Interviewer: The target is a transthyretin-like family protein from Panagrellus redivivus, possibly just one domain of it, and the design is a 66-residue minibinder.

Target sequence: MKLHVVLLVVAFQLVSADERKFYAIKGRIFCNGAVIPKFVFKTVEHDTFKDDVREYYAYQSTIDLEAFDDDGFFNFDLELELIIPFKCGSCQGAIVRNIGTNYQFDSLAAAQSNVYRFGDIELSKLCRYFFSY

Starting binder: MKLTFKPMSFGGINMLRVYIDGKVAPVVFMNPDTDIFAVLDEDDTPIELTAEQLKEIRDEYKKAYG

Where does the binder sit?

Designer: Its third strand runs along the target's Gln92 to Val96, joined by backbone hydrogen bonds. Its first two strands cover the target's Val40, Ile83 and Pro85, while its third and fourth meet the region around the target's Leu126 and Phe130. All structures and effects on binding here are presumably reasonable guesses by a structure prediction model, and none is a measurement.

Interviewer: Each step makes swaps in the binder and is compared with the reference, the best design so far. What comes of Arg17→Trp, Ala25→Val and Phe29→Lys?

Designer: Predicted binding is much weaker, with no reliable placement of the binder. In the reference, Arg17 on the second strand forms salt bridges with the target's Asp51 and Glu81, which tryptophan cannot do. Lysine brings a charge to the third strand where Phe29 meets the target's Phe86, Leu126 and Phe130. Either could hurt, while Ala25 only grazes the target.

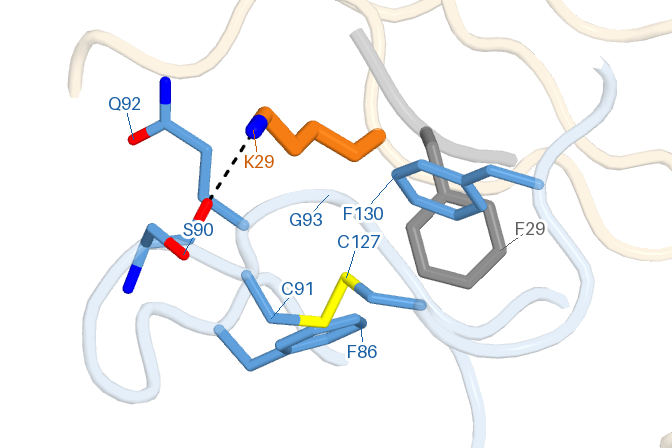
Phe29→Lys near the target's Phe86, Cys127 and Phe130, with the old side chain gray, the new one orange and target residues blue. The close-ups each come from a single predicted structure, whose polar contacts are dashed; only those that persist from model to model count as bonds in the text.

Interviewer: And Phe29→Arg with Pro32→Lys and Ile36→Thr?

Designer: This is a far poorer predicted binder, and its position is uncertain. Position 29 again takes a charge amid nonpolar groups, and threonine puts a hydroxyl where the fourth strand's Ile36 rests against the target's Phe130 and Phe131. The loop residue Pro32 has no lasting contact to lose.

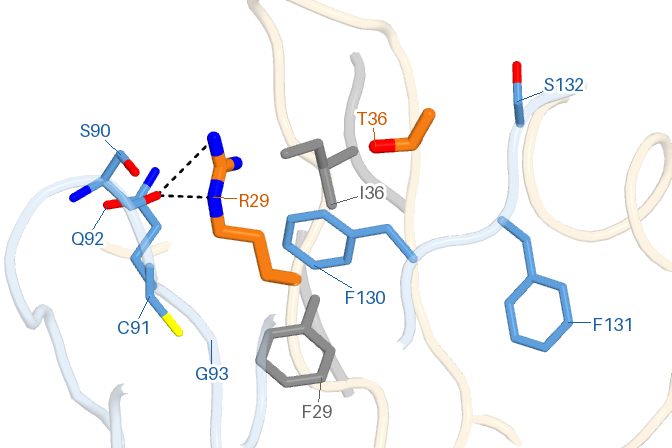
Phe29→Arg and Ile36→Thr, with the target's Cys91, Phe130 and Phe131.

Interviewer: What about Phe10→Ile, Arg17→Phe and Pro26→Ile?

Designer: Predicted affinity falls sharply, and no dependable complex emerges. Phe10 on the first strand covers the target's Val40, Lys42, Ile83 and Pro85, Arg17 supplies salt bridges, and the backbone of loop residue Pro26 bonds to the target's Val96 and Arg97. The blame could lie with any of them.

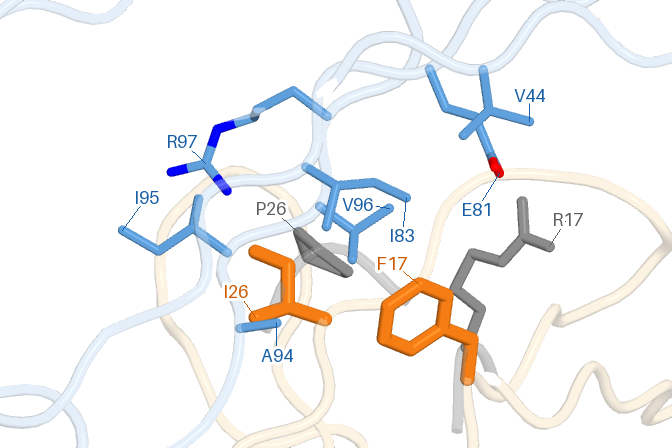
Arg17→Phe and Pro26→Ile, with the target's Glu81, Ile83, Val96 and Arg97.

Interviewer: How does Leu40→Pro do alone?

Designer: The modelled interaction gets much weaker, leaving the binder without a clear position. Its Leu40 lies against the target's Leu126 and Phe130. Proline is shorter and has no backbone NH, so it probably both sacrifices that contact and disturbs the fourth strand.

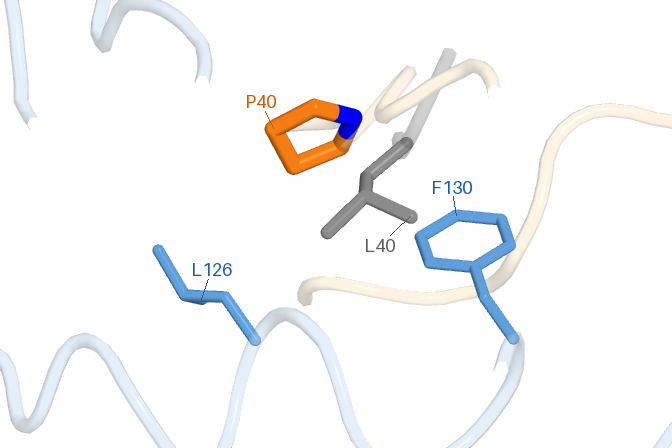
Leu40→Pro laid onto the earlier design's pose, beside the target's Leu126 and Phe130.

Interviewer: What happens with Ile13→Ala and Val27→Ile?

Designer: Predicted binding is weaker, again with uncertain placement. Alanine removes most of the second-strand side chain that touches the target's Pro85, Phe86 and Gln92. Val27 on the third strand only brushes the target, though enlarging it might cause crowding.

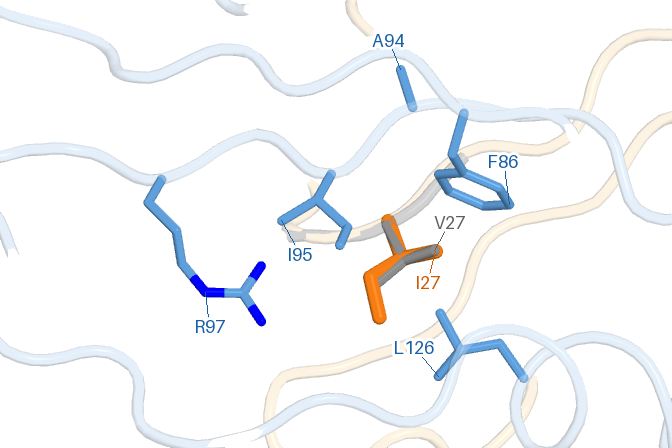
Val27→Ile among the target's Phe86, Ile95 and Leu126.

Interviewer: And Val28→Thr with Asp44→Asn?

Designer: Predicted affinity rises, and this becomes the reference. Threonine, branched like valine and well suited to strands, keeps the backbone bond to the target's Ala94 but stops nestling against it. Loop residue 44 sheds its charge and stays on the target's Leu126. The binder's Phe10 and Val27 gain contacts with the target's Phe41 and Phe86, respectively, but neither swap can be credited alone.

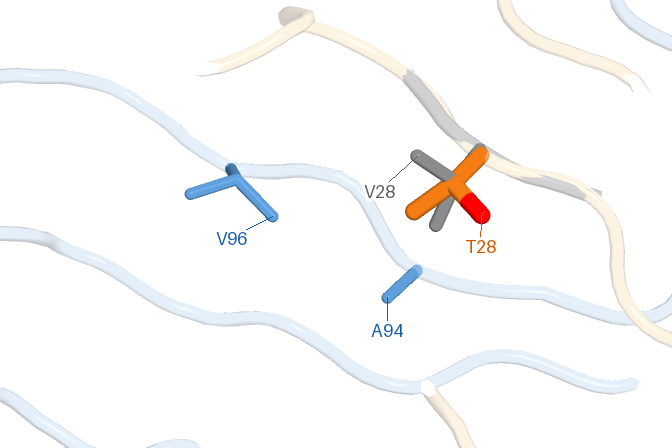
Val28→Thr beside the target's Ala94 and Val96.

Interviewer: What do Phe10→Tyr, Phe29→Trp and Ala38→Pro give?

Designer: A much poorer predicted binder, with no trustworthy docking. Tyrosine adds a hydroxyl at the target's Val40 and Phe41, tryptophan adds bulk beside its Phe86 and Cys127, and proline may distort the binder's fourth strand where Ala38 meets the target's Phe130.

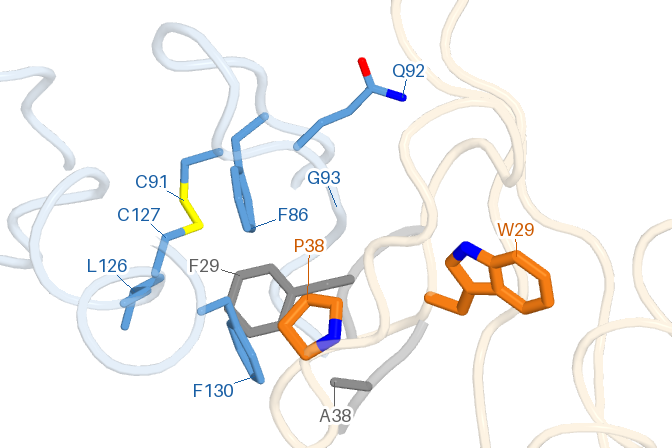
Phe29→Trp and Ala38→Pro laid onto the earlier design's pose, near the target's Phe86, Cys127 and Phe130.

Interviewer: What about Phe29→Ala by itself?

Designer: Predicted binding is much stronger, so Ala29 enters the reference. The ring presses on the target's Phe86, Cys91, Leu126, Cys127 and Phe130, whereas alanine only skims that area. The binder's Phe10, Ile13 and Asn31 now reach the target's Glu55, Gly93 and Phe130, respectively, although its Lys6 loses the target's His46. I infer that the ring, for all its contacts, keeps the surfaces from settling together.

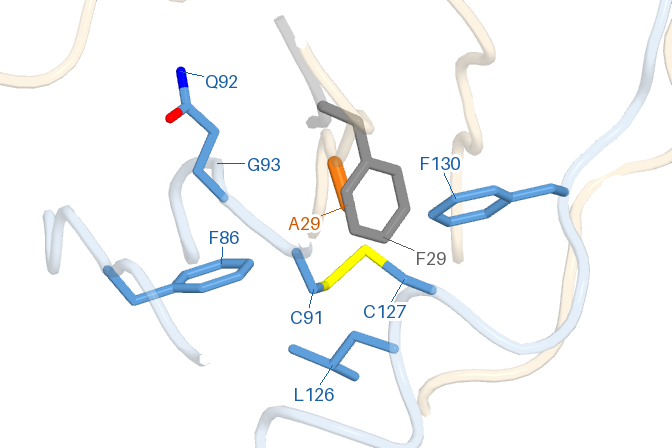
Phe29→Ala facing the target's Phe86, Cys91, Leu126, Cys127 and Phe130.

Interviewer: And Glu42→Asp?

Designer: Predicted affinity is essentially unchanged, and the reference stays. Both acids make only a glancing contact from this loop to the target's Arg97, so shortening the side chain seems to matter little.

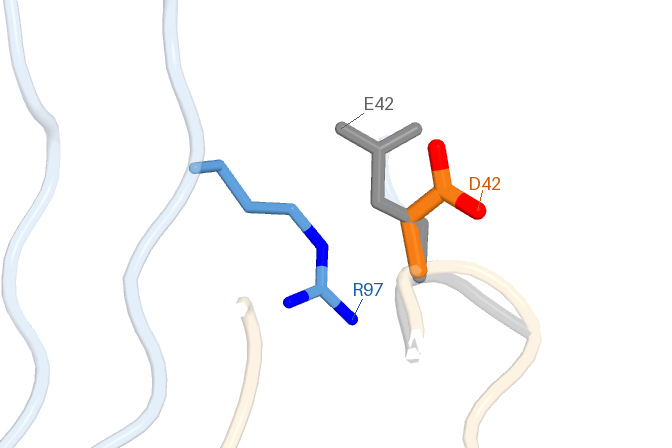
Glu42→Asp near the target's Arg97.

Interviewer: How do Met15→Leu and Pro46→Leu fare?

Designer: The modelled interaction is about as strong as before, so neither is kept. On the second strand, Leu15 touches the target's Gly93 just as methionine does. In the loop, Leu46 stays on the target's Tyr129 and trades its Phe131 for Tyr133. These look like even exchanges of nonpolar contact.

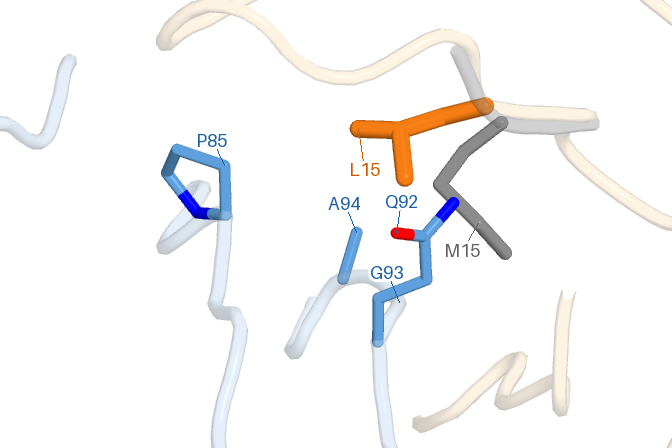
Met15→Leu beside the target's Gly93 and Ala94.

Interviewer: What of Met8→Gln with Ala29→Lys?

Designer: Predicted binding is far weaker, and the binder finds no convincing position. Glutamine makes the first strand polar where Met8 rests on the target's Ile83, and lysine puts length and charge where a small side chain does well. Both may contribute.

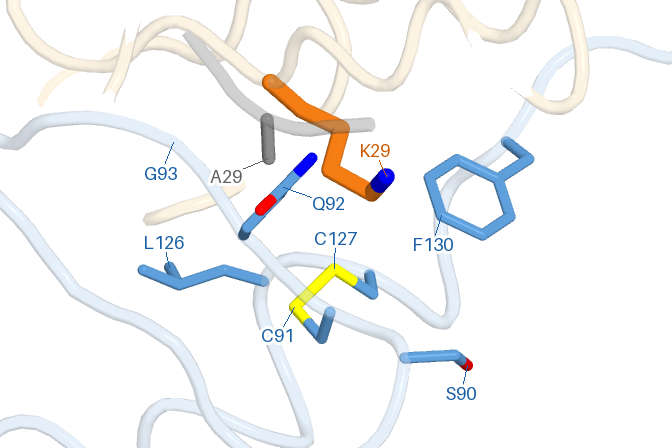
Ala29→Lys near the target's Cys91, Leu126, Cys127 and Phe130.

Interviewer: And Pro26→Gly with Thr50→Ser?

Designer: Predicted affinity falls steeply. Gly26 loses the backbone bonds to the target's Val96 and Arg97, and the binder's Thr28 loses its bond to the target's Ala94. Loop position 50 has no persistent contact either way. Proline's rigidity probably holds the backbone in shape for strand pairing, which flexible glycine would do less well.

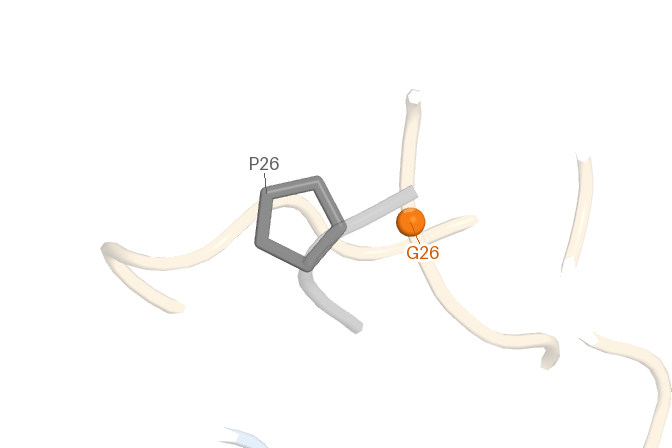
Pro26→Gly, with the old binder laid onto the new pose and no target residue close enough to draw.

Interviewer: What about Met15→Leu, Pro26→Gly and Ala38→Ser together?

Designer: That is a far poorer predicted binder, and it shifts on the target. Leu15 adds a contact with the target's Ala94 and Ser38 settles against its Tyr129, but Gly26 again lets go, and the binder's Phe10 leaves the target's Val40, Phe41 and Glu55. Glycine, shared with the previous step, is the likeliest cause.

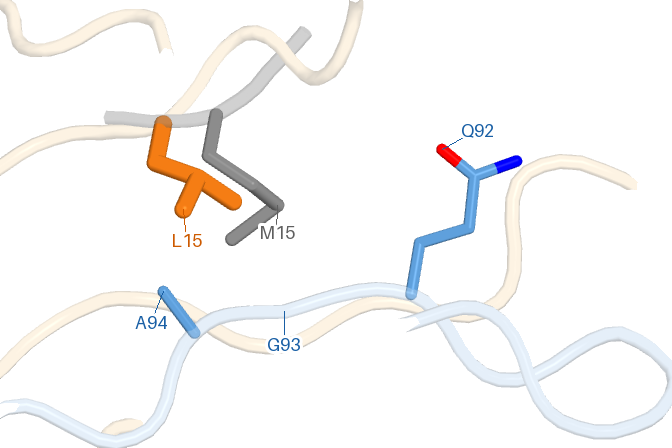
Met15→Leu with the target's Gln92, Gly93 and Ala94.

Interviewer: What follows from Ala25→Ile and Leu54→Glu?

Designer: The modelled interaction gets much weaker. Like alanine, Ile25 in the loop only brushes the target's Val96. In the binder's helix, Leu54 lies against the target's Phe131, and glutamate largely gives that up. A charge may suit neither that ring nor the binder's own packing, though the swaps aren't separated.

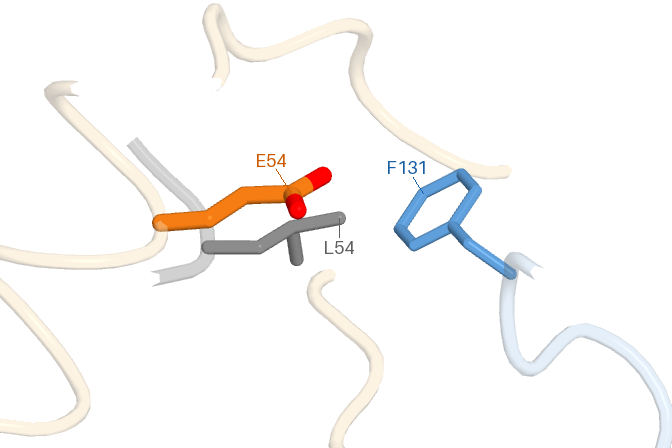
Leu54→Glu beside the target's Phe131.

Interviewer: And Pro32→Ile, Ala38→Ser and Pro46→Leu?

Designer: Predicted binding is stronger, and all three join the reference. Ile32 keeps proline's contact with the target's Gln92, touches its Ser90 and forms a backbone hydrogen bond there, plausibly through the NH that proline lacks. The binder's Asp33 also bonds to that serine, and its Ala29 closes on the target's Leu126. Ser38 makes only light contact, and Leu46 keeps the target's Tyr129 but not Phe131. Ile32 is an appealing explanation, but it isn't tested alone.

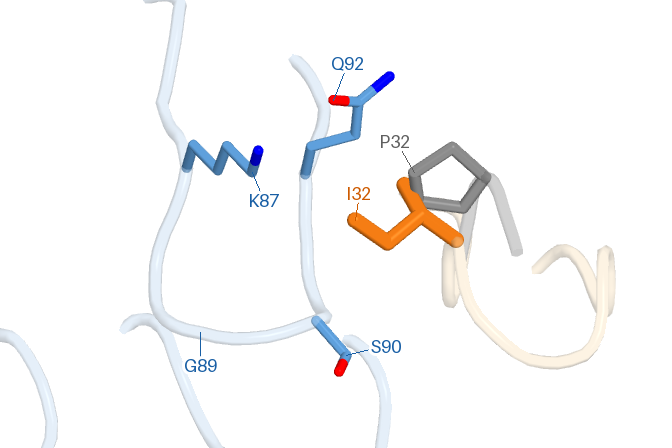
Pro32→Ile beside the target's Ser90 and Gln92.

Interviewer: How about Gly11→Ile with Leu40→Ile?

Designer: Predicted affinity falls. Ile40 still touches the target's Leu126, but Ile11 loses glycine's faint contact with the target's Val40 and Pro85. Next door, the binder's Phe10 moves from the target's Val40 and Phe41 toward Ile83 and Ala94. The loop may need glycine's backbone freedom to position that ring.

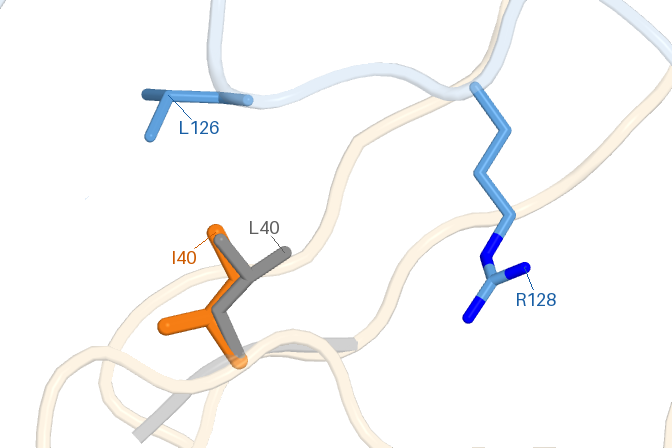
Leu40→Ile near the target's Leu126 and Arg128.

Interviewer: And Asn31→Asp?

Designer: Predicted binding holds about level, so the reference keeps Asn31, which only grazes the target from the third strand. Aspartate gains a hydrogen bond to the target's Ser90 while the binder's Asp33 loses its own, apparently an even trade.

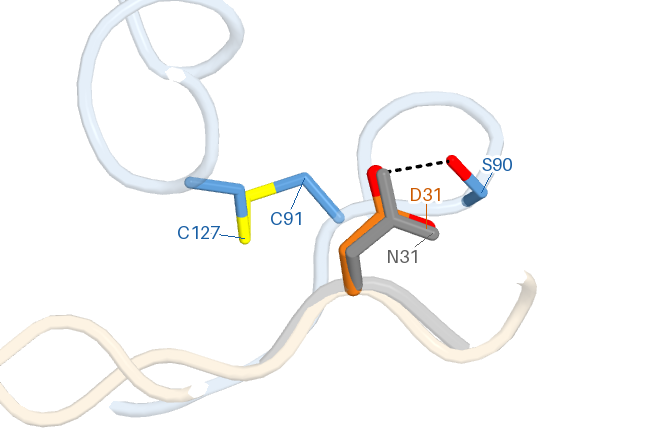
Asn31→Asp near the target's Ser90, Cys91 and Cys127.

Interviewer: What do Ala29→Leu and Ile32→Phe do?

Designer: They make a much poorer predicted binder. Leu29 reaches beyond the target's Leu126 to its Phe86, Cys127 and Phe130, but the binder's Ile13 and Val27 lose the target's Gly93 and Leu126, respectively. Phe32 keeps the backbone bond to the target's Ser90 without resting against it. Bulk at 29 may again be wedging the surfaces apart, even without a charge.

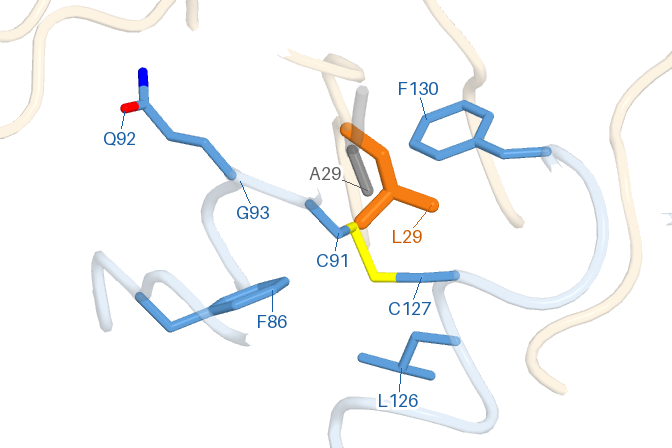
Ala29→Leu among the target's Phe86, Leu126, Cys127 and Phe130.

Interviewer: And Ala29→Lys with Ile32→Arg?

Designer: The modelled interaction gets weaker. Lys29 lies against the target's Cys91, Leu126, Cys127 and Phe130, with no acid among them to balance it. Arg32 keeps the backbone bond to the target's Ser90 and adds a bond to the backbone of its Gly89, but brings positive charge close to its Lys87. The binder's Asp33 also loses its hydrogen bond. Crowding and repulsion could both play a part.

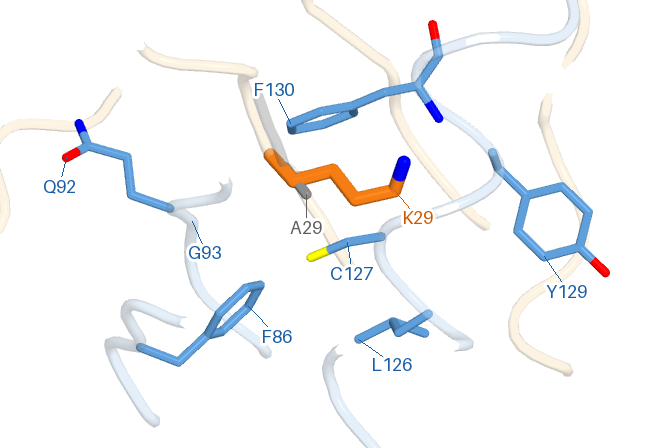
Ala29→Lys among the target's Phe86, Leu126, Cys127 and Phe130.

Interviewer: Which design is best overall?

Designer: The one carrying Val28→Thr, Phe29→Ala, Pro32→Ile, Ala38→Ser, Asp44→Asn and Pro46→Leu. Its predicted binding is much stronger than the starting design's, and its interface is modelled with confidence.

Final binder: MKLTFKPMSFGGINMLRVYIDGKVAPVTAMNIDTDIFSVLDEDNTLIELTAEQLKEIRDEYKKAYG

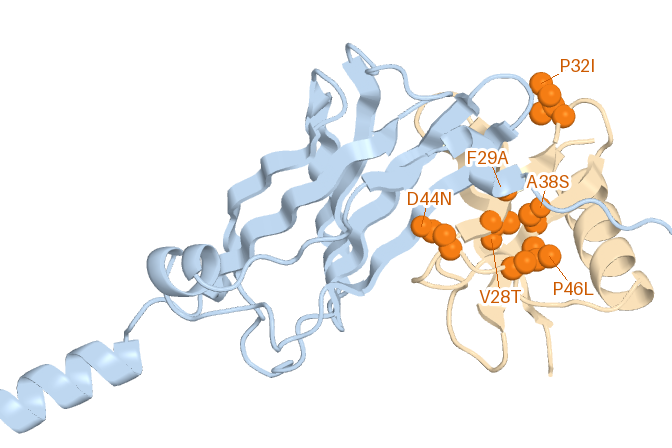
The whole final complex, with the target pale blue, the binder pale orange and side chains that differ from the start as orange spheres.

Interviewer: So what does this target want from a binder?

Designer: The predictions favor a run of backbone hydrogen bonds, from binder positions 26, 28, 30 and 32 to the target's Val96, Ala94, Gln92 and Ser90. That goes with rigid proline at 26, strand-friendly threonine at 28 and isoleucine at 32. The clearest lesson is to keep position 29 small, since alanine beats phenylalanine there despite touching less.

They also favor keeping the binder's nonpolar Met8, Phe10 and Ile13 over the target's Ile83, Val40 and Pro85, and its Leu40 against the target's Leu126. For polar contacts, the binder's Arg17 pairs with the target's Glu81, Asp33 with Ser90, and Asn44 with Arg97. Conservative swaps at binder positions 15, 31 and 42 appear to matter little.

Avoid bulk or charge at 29 and proline at 40 in the fourth strand. Glycine at 26, losing glycine at 11, charge at 54 and positive charge near the target's Lys87 also look unfavorable, though that evidence comes from combined swaps.